A nanobody against an Echinicola DUF3347 protein

The target is a DUF3347 domain-containing protein from Echinicola: MKKFKVVGSLLVLTMILAASCNSKKQEETHQHGMEASEQTPATTESGKALAFKEEKSDKVFHHYLTVKNALVEGDAAAASEGAKKLLAVDGFQGQEAAKKIEAASDIAVQRDAFVALSASVEQLVASQVSSGAVYKQYCPMAFEGKGGYWLSDQEAIRNPYYGDKMLTCGRVDKVMGEL

The starting nanobody, numbered sequentially along its chain: QVQLVESGGGLVQAGGSLRLSCAASGRTSSIYLTGWFRQAPGKEREIVGAIELGVDQEYYADSVRGRVTISRDYAQNTVYLQMNSLKPEDTAVYYCAAWSRDGSSRRPFSGVKRYWGQGTQVTVSS

Computed backbone of the complex, before any changes:
Amino acid sequence: MKKFKVVGSLLVLTMILAASCNSKKQEETHQHGMEASEQTPATTESGKALAFKEEKSDKVFHHYLTVKNALVEGDAAAASEGAKKLLAVDGFQGQEAAKKIEAASDIAVQRDAFVALSASVEQLVASQVSSGAVYKQYCPMAFEGKGGYWLSDQEAIRNPYYGDKMLTCGRVDKVMGEL
Amino acid sequence: QVQLVESGGGLVQAGGSLRLSCAASGRTSSIYLTGWFRQAPGKEREIVGAIELGVDQEYYADSVRGRVTISRDYAQNTVYLQMNSLKPEDTAVYYCAAWSRDGSSRRPFSGVKRYWGQGTQVTVSS
Repeated sequence: MKKFKVVGSLLVLTMILAASCNSKKQEETHQHGMEASEQTPATTESGKALAFKEEKSDKVFHHYLTVKNALVEGDAAAASEGAKKLLAVDGFQGQEAAKKIEAASDIAVQRDAFVALSASVEQLVASQVSSGAVYKQYCPMAFEGKGGYWLSDQEAIRNPYYGDKMLTCGRVDKVMGEL
Repeated sequence: QVQLVESGGGLVQAGGSLRLSCAASGRTSSIYLTGWFRQAPGKEREIVGAIELGVDQEYYADSVRGRVTISRDYAQNTVYLQMNSLKPEDTAVYYCAAWSRDGSSRRPFSGVKRYWGQGTQVTVSS
């Protein structure tokens, strides 16, 4: 079934006449999603829920985000707990990096290992996303200018390598899944 | 081999503005990132912001967001730091830094060099 909610549905403001009784019921889908406009990449979609082909992959990505968000907040204990949850998921690729994060109390050690964890989880996301989008993000100044990648379910940048020192250092490098 | 020269520092009253320049010379074609740092007396050097060359994406520290702008002049190999609404706490030596790849670029972590300018003093009086 093809839907016609593709492009300027609202730009048919010219149809205002048709709706003299015109409550603006038409905006619900194209304006109040998590993102503003429909035609910006994934952020203009009606907010398709992020989904994975396998439940295991969904669990891995959500626990990955727990680690990422803990590193954004500078919370080494929360990052270790998130990594512990990752390690409980049977068969995920990235156990070596997750073990380093779980075992460390020094957030710098955790952030170093998070680079490798992000690379492993990226491979999972690339093969397993079935709905919605995951953003591969990048800060060129991380690790003294060597750069660092991470993944997010949000387009907005919250840097896990700097945290509050430079929270918005980053850009979206790649989008995986449907936009 | 890259040389960086900062200019534009000086004394300015609180609330004022100042524009710093960082002119690059030498083997500038390998520079991929140029940034501004500052160091106040008794404090560690801290990042102010940077511009990623090519994509021209700008990045700013939270402490200065909304008050500074980084821009670039491609013809002059110069990066600018425009600072507005200056406060006494902005008093520092401001340094330009540039990151370049060596000739290999296959291993980003092994091929990165960072160059510093000499610094320019900014003093904001109350």

All structures and effects on binding here are a model's predictions, presumably reasonable but never measured.

Round 1. The nanobody's V112, in CDR3, grazes target G145. What does V112I do? Prediction: Computed binding is essentially unchanged, and the starting design remains the reference, the best so far on which each round builds. The slightly longer isoleucine rests against target K146, apparently adding too little to matter.

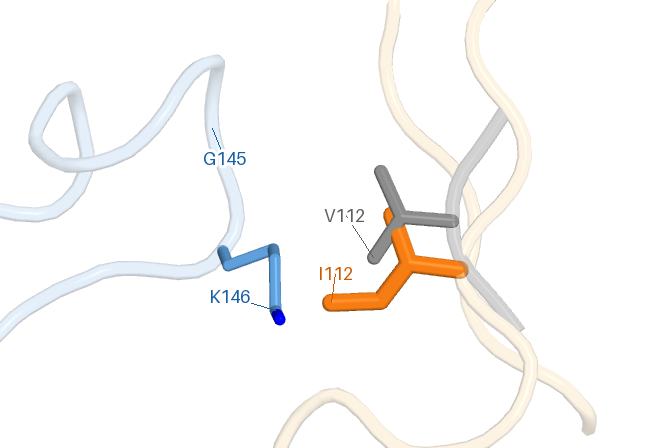
V112I beside target G145 and K146, with the old side chain gray, the new one orange and target residues blue. Each close-up shows one of several predicted models, with close polar atoms joined by dashes; some don't hold up in repeat predictions, and the text doesn't count them.

Round 2. Binder Y32, in CDR1, hydrogen-bonds to the backbone of target G145. Binder E52, in CDR2, touches target P140 and forms a salt bridge with R171. How do Y32I and E52Q fare together? Prediction: The predicted loss is large, and neither is kept. The nanobody can no longer be placed reliably on the target. Isoleucine has no hydroxyl and glutamine no charge, so two polar anchors are probably lost at once, though their shares cannot be separated.

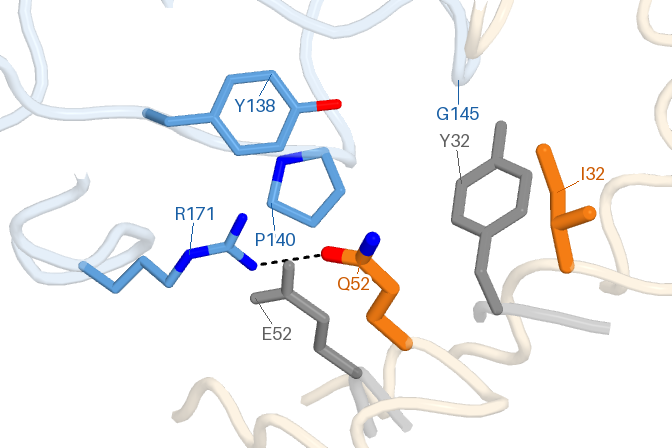
Y32I and E52Q, with target Y138, P140, G145 and R171.

Round 3. In the binder's CDR3, R107 makes no lasting contact with the target, while F109 lies against target K146. What follows from R107P with F109Y? Prediction: Predicted affinity increases, and this design becomes the reference. P107 settles against target Y138 and Y149, Y109 forms a backbone-to-backbone hydrogen bond with K146, and binder P108 and V112 also meet K146. Proline stacks well on aromatic rings and may stiffen the loop, but this round alone cannot credit either replacement.

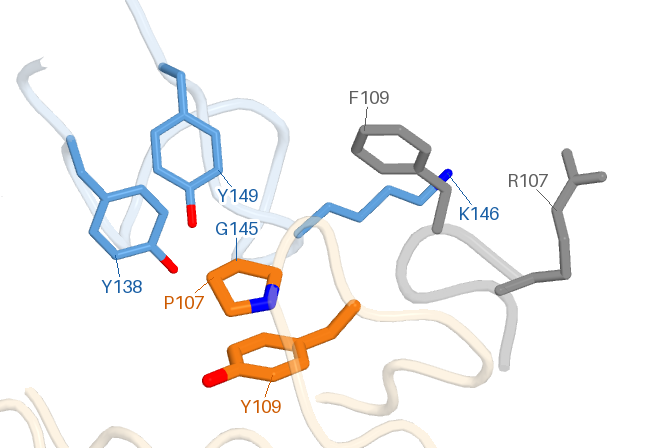
R107P and F109Y near target Y138, G145, K146 and Y149, with the old binder overlaid on the new pose.

Round 4. Binder W99, in CDR3, hydrogen-bonds to the backbone of target E144 and touches G145. Binder P107 rests on target Y138 and Y149. What if W99L and P107L are combined? Prediction: Computed binding goes down sharply, so the reference stands. L99 still touches G145 but cannot make the side-chain hydrogen bond, and L107 leaves the tyrosines. The pose moves: binder R114 gains a salt bridge with target E144, but binder Q57 loses target R171, and binder P108 and Y109 lose their hold on K146. Either replacement could contribute, one by removing a donor and the other by loosening the loop.

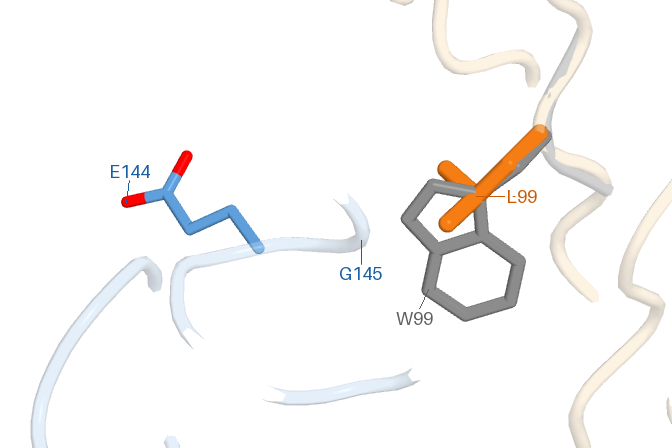
W99L with target E144 and G145, the old binder overlaid on the new pose.

Round 5. Binder A50, in CDR2, touches target M141, and binder P108 touches target K146. What is the effect of A50L plus P108Q? Prediction: The pair gives a predicted loss and is dropped. L50 still meets M141, while Q108 only brushes target K146, G147 and Y149. In an altered pose, binder R101 hydrogen-bonds to the K146 backbone, but P107 leaves both target tyrosines and Y109 loses its backbone bond. Crowding by leucine or a more flexible CDR3 could be responsible.

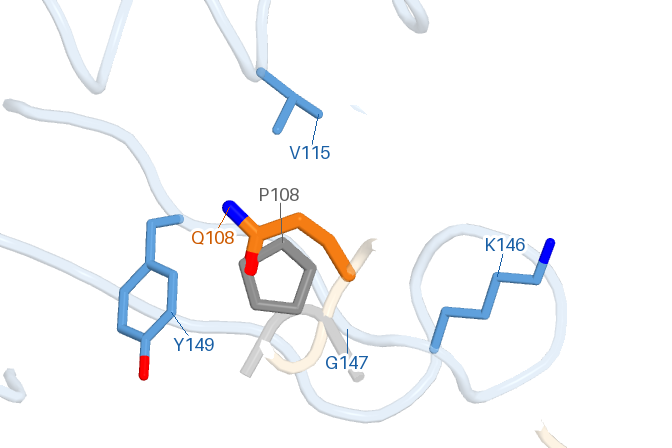
P108Q with target V115, K146, G147 and Y149, the old binder overlaid on the new pose.

Round 6. Neither S100 nor S104 in the binder's CDR3 consistently touches the target. What happens with S100T and S104G? Prediction: Computed binding holds level, and the reference stays. Both new residues also remain clear of the target, which probably explains why these small changes are tolerated.

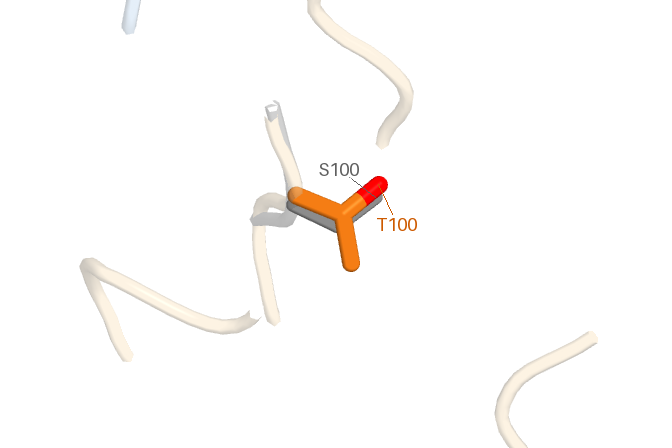
S100T, with no target residue close enough to draw.

Round 7. Binder S100 lies off the interface, while binder Y109 bonds through its backbone to target K146. Where do S100V and Y109F lead? Prediction: Predicted affinity is about the same, and neither is adopted. V100 stays away from the target, and F109 keeps the backbone bond, which needs no side-chain hydroxyl. This suggests that R107P supplied most of the predicted gain in round 3.

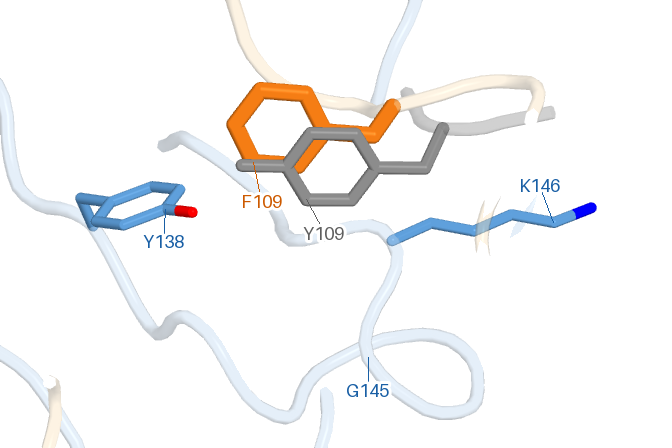
Y109F with target Y138, G145 and K146.

Round 8. Binder P107 sits against target Y138 and Y149. What does P107T do alone? Prediction: Predicted affinity decreases, so proline stays. T107 finds no stable contact, the pose changes, and both the P108 contact and the Y109 backbone bond with target K146 disappear. A salt bridge from binder R114 to target E144 does not compensate. Arginine, leucine and threonine all miss the tyrosines, suggesting that proline's ring both fits them and positions the neighboring backbone.

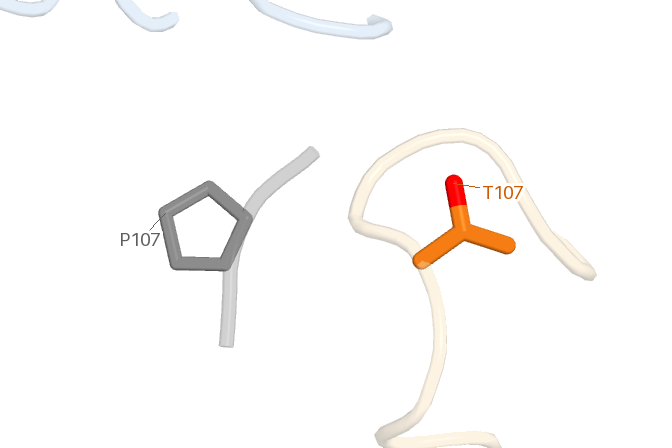
P107T, with the old binder overlaid on the new pose and no target residue close enough to draw.

Round 9. The adjacent binder proline, P108, leans on target K146. How does P108A compare? Prediction: Computed binding goes down, and the reference is unchanged. A108 loses touch with the target, and binder Y109 and V112 lose their links to K146, although binder W99 and R114 gain contacts with target E144. As the glutamine variant also hints, this proline probably shapes the loop as well as providing nonpolar surface.

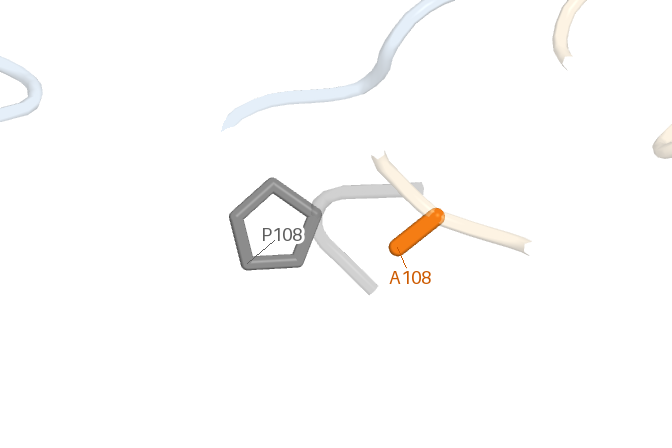
P108A, with the old binder overlaid on the new pose and no target residue close enough to draw.

Round 10. Binder W99 donates a hydrogen bond to the backbone of target E144 and lies beside G145. What comes of W99Y? Prediction: There is a predicted gain, making this the new reference. Y99 gives up that hydrogen bond but fits against target M141, E144 and G145, and binder framework residue F37 now reaches M141 too. The slimmer, hydroxyl-tipped ring may let the nanobody close more snugly around the methionine.

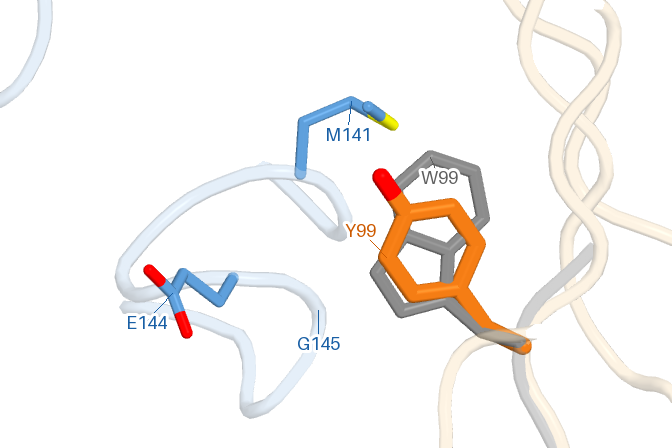
W99Y with target M141, E144 and G145, the old binder overlaid on the new pose.

Round 11. Binder Y59, in CDR2, covers target P140, C169 and G170. Binder Y109 both touches target K146 and bonds to its backbone. What results from Y59I with Y109L? Prediction: Predicted affinity decreases, and both tyrosines are retained. I59 touches target P140, M141, M166 and C169, while L109 keeps only the backbone bond. Binder Q57 and D62 gain hydrogen bonds to the backbones of target G170 and K165, respectively, but binder F37 and Y99 lose M141, and P108 loses K146. Branched side chains may fit less well than flat rings, though it is unclear at which position.

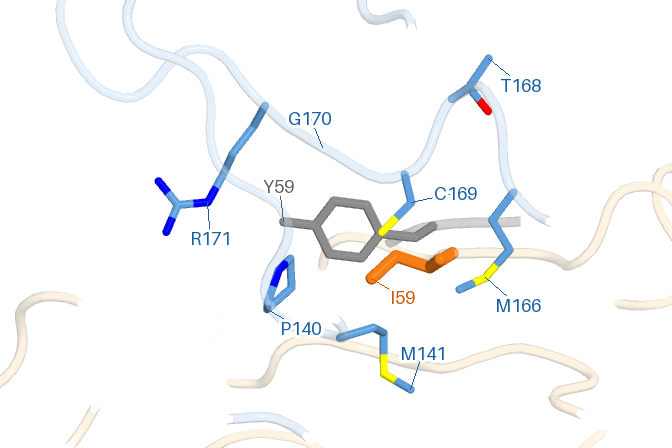
Y59I with target P140, M141, M166, T168, C169, G170 and R171.

Round 12. Binder E52 pairs with target R171 and touches P140. What does E52S do? Prediction: Computed binding goes down, so glutamate stays. S52 holds neither partner, and binder V112 loses a contact with target G145. Serine is short and neutral; together with the glutamine in round 2, this suggests the position needs both reach and negative charge.

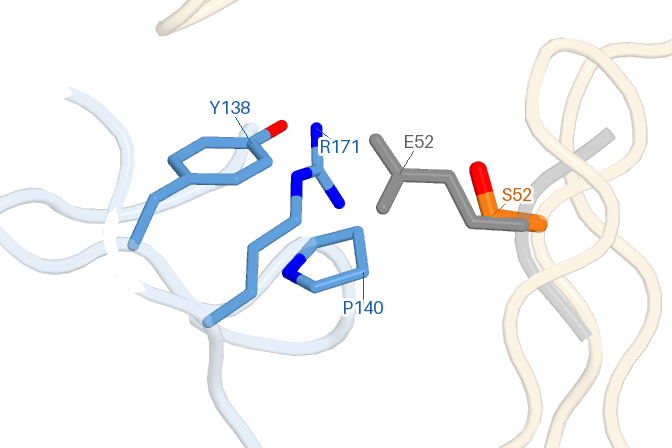
E52S with target Y138, P140 and R171.

Round 13. Binder Y99 contacts target M141, E144 and G145, while binder S104 has no regular partner. How do Y99F and S104G fare? Prediction: The result is a predicted loss, and neither is carried forward. F99 keeps E144 and G145 but loses M141, and G104 stays off the target. Since S104G was tolerated in round 6, the missing hydroxyl is the likelier cause, perhaps because it extends the ring's reach.

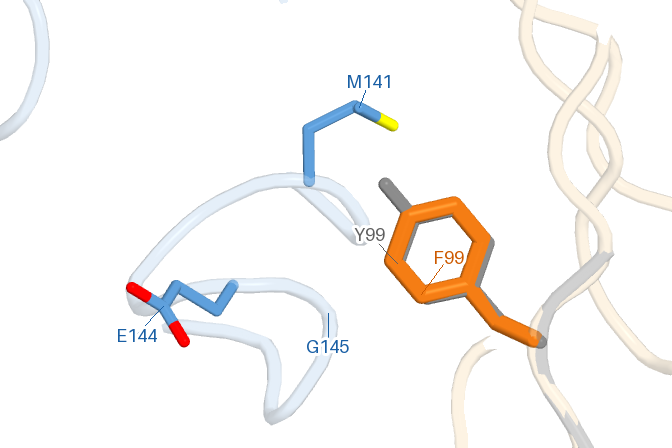
Y99F with target M141, E144 and G145, the old binder overlaid on the new pose.

Round 14. Binder Y32 hydrogen-bonds to the backbone of target G145, and binder Y99 spans target M141, E144 and G145. What happens with Y32F and Y99F? Prediction: Predicted affinity decreases, leaving the reference in place. F32 merely skims G145, having no hydroxyl to bond with, and both F99 and binder F37 lose M141. Both hydroxyls may matter, but the separate cost of Y32F is unknown.

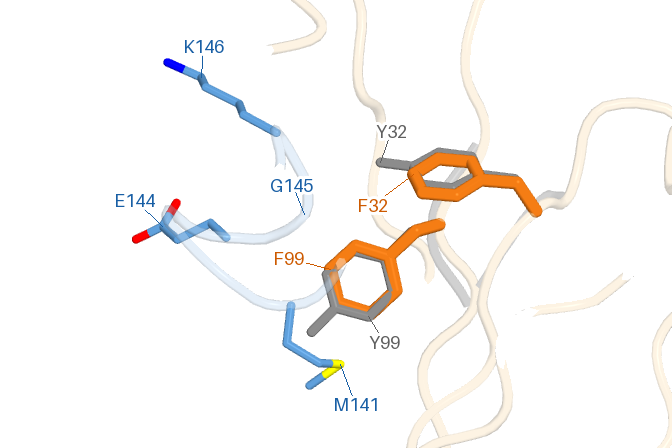
Y32F and Y99F with target M141, E144, G145 and K146.

Round 15. Binder R106, in CDR3, has no persistent contact with the target. What does R106K do? Prediction: Computed binding stays much the same, and the reference is kept. Lysine preserves the positive charge and likewise stays off the target, so the interface is probably undisturbed.

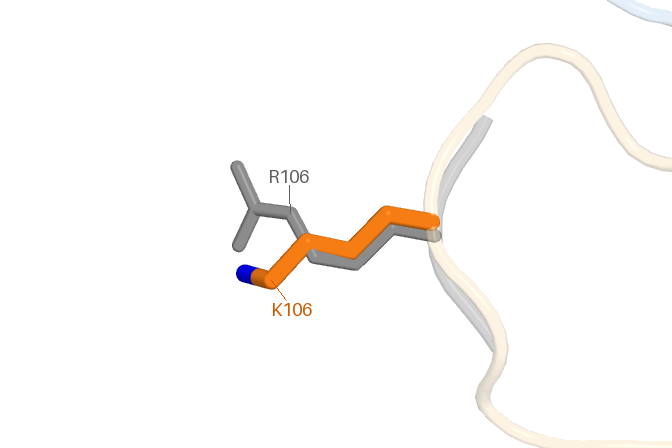
R106K, with the old binder overlaid on the new pose and no target residue close enough to draw.

The best design comes from round 10 and carries W99Y, R107P and F109Y. It shows a predicted gain over the start, with a confidently modelled interface. Its sequence is: QVQLVESGGGLVQAGGSLRLSCAASGRTSSIYLTGWFRQAPGKEREIVGAIELGVDQEYYADSVRGRVTISRDYAQNTVYLQMNSLKPEDTAVYYCAAYSRDGSSRPPYSGVKRYWGQGTQVTVSS

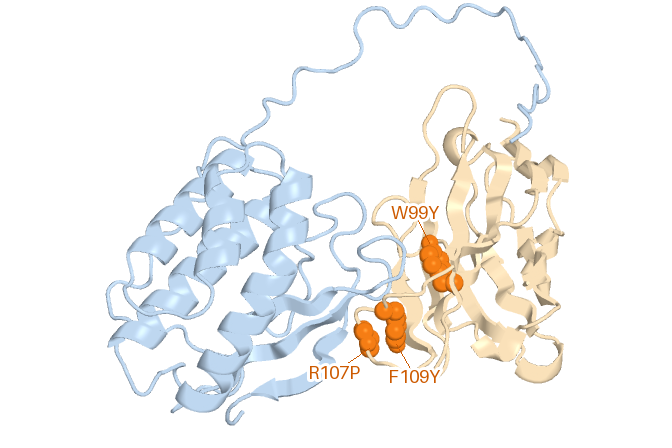
The final complex, with the target pale blue, the binder pale orange and side chains that differ from the start as orange spheres.

The predictions favor a binder that surrounds target P140 and M141 with nonpolar surface, supplied here by L33, F37, I47, A50 and Y59, although only the last two were varied. Tyrosine is preferred at binder position 99, where it spans target M141, E144 and G145. Binder E52 supplies a negative charge for target R171, and Y32 probably helps through its hydroxyl bond to the G145 backbone.

In CDR3, the predictions favor proline at 107 against target Y138 and Y149, and proline at 108 against K146. Together they appear to align the backbone of binder residue 109 with K146, and either tyrosine or phenylalanine serves at 109. The modest changes tried at binder positions 100, 104, 106 and 112 make little difference. The changes to avoid are replacing either proline, removing the charge at 52, or putting leucine or phenylalanine at 99, even when new polar contacts appear elsewhere.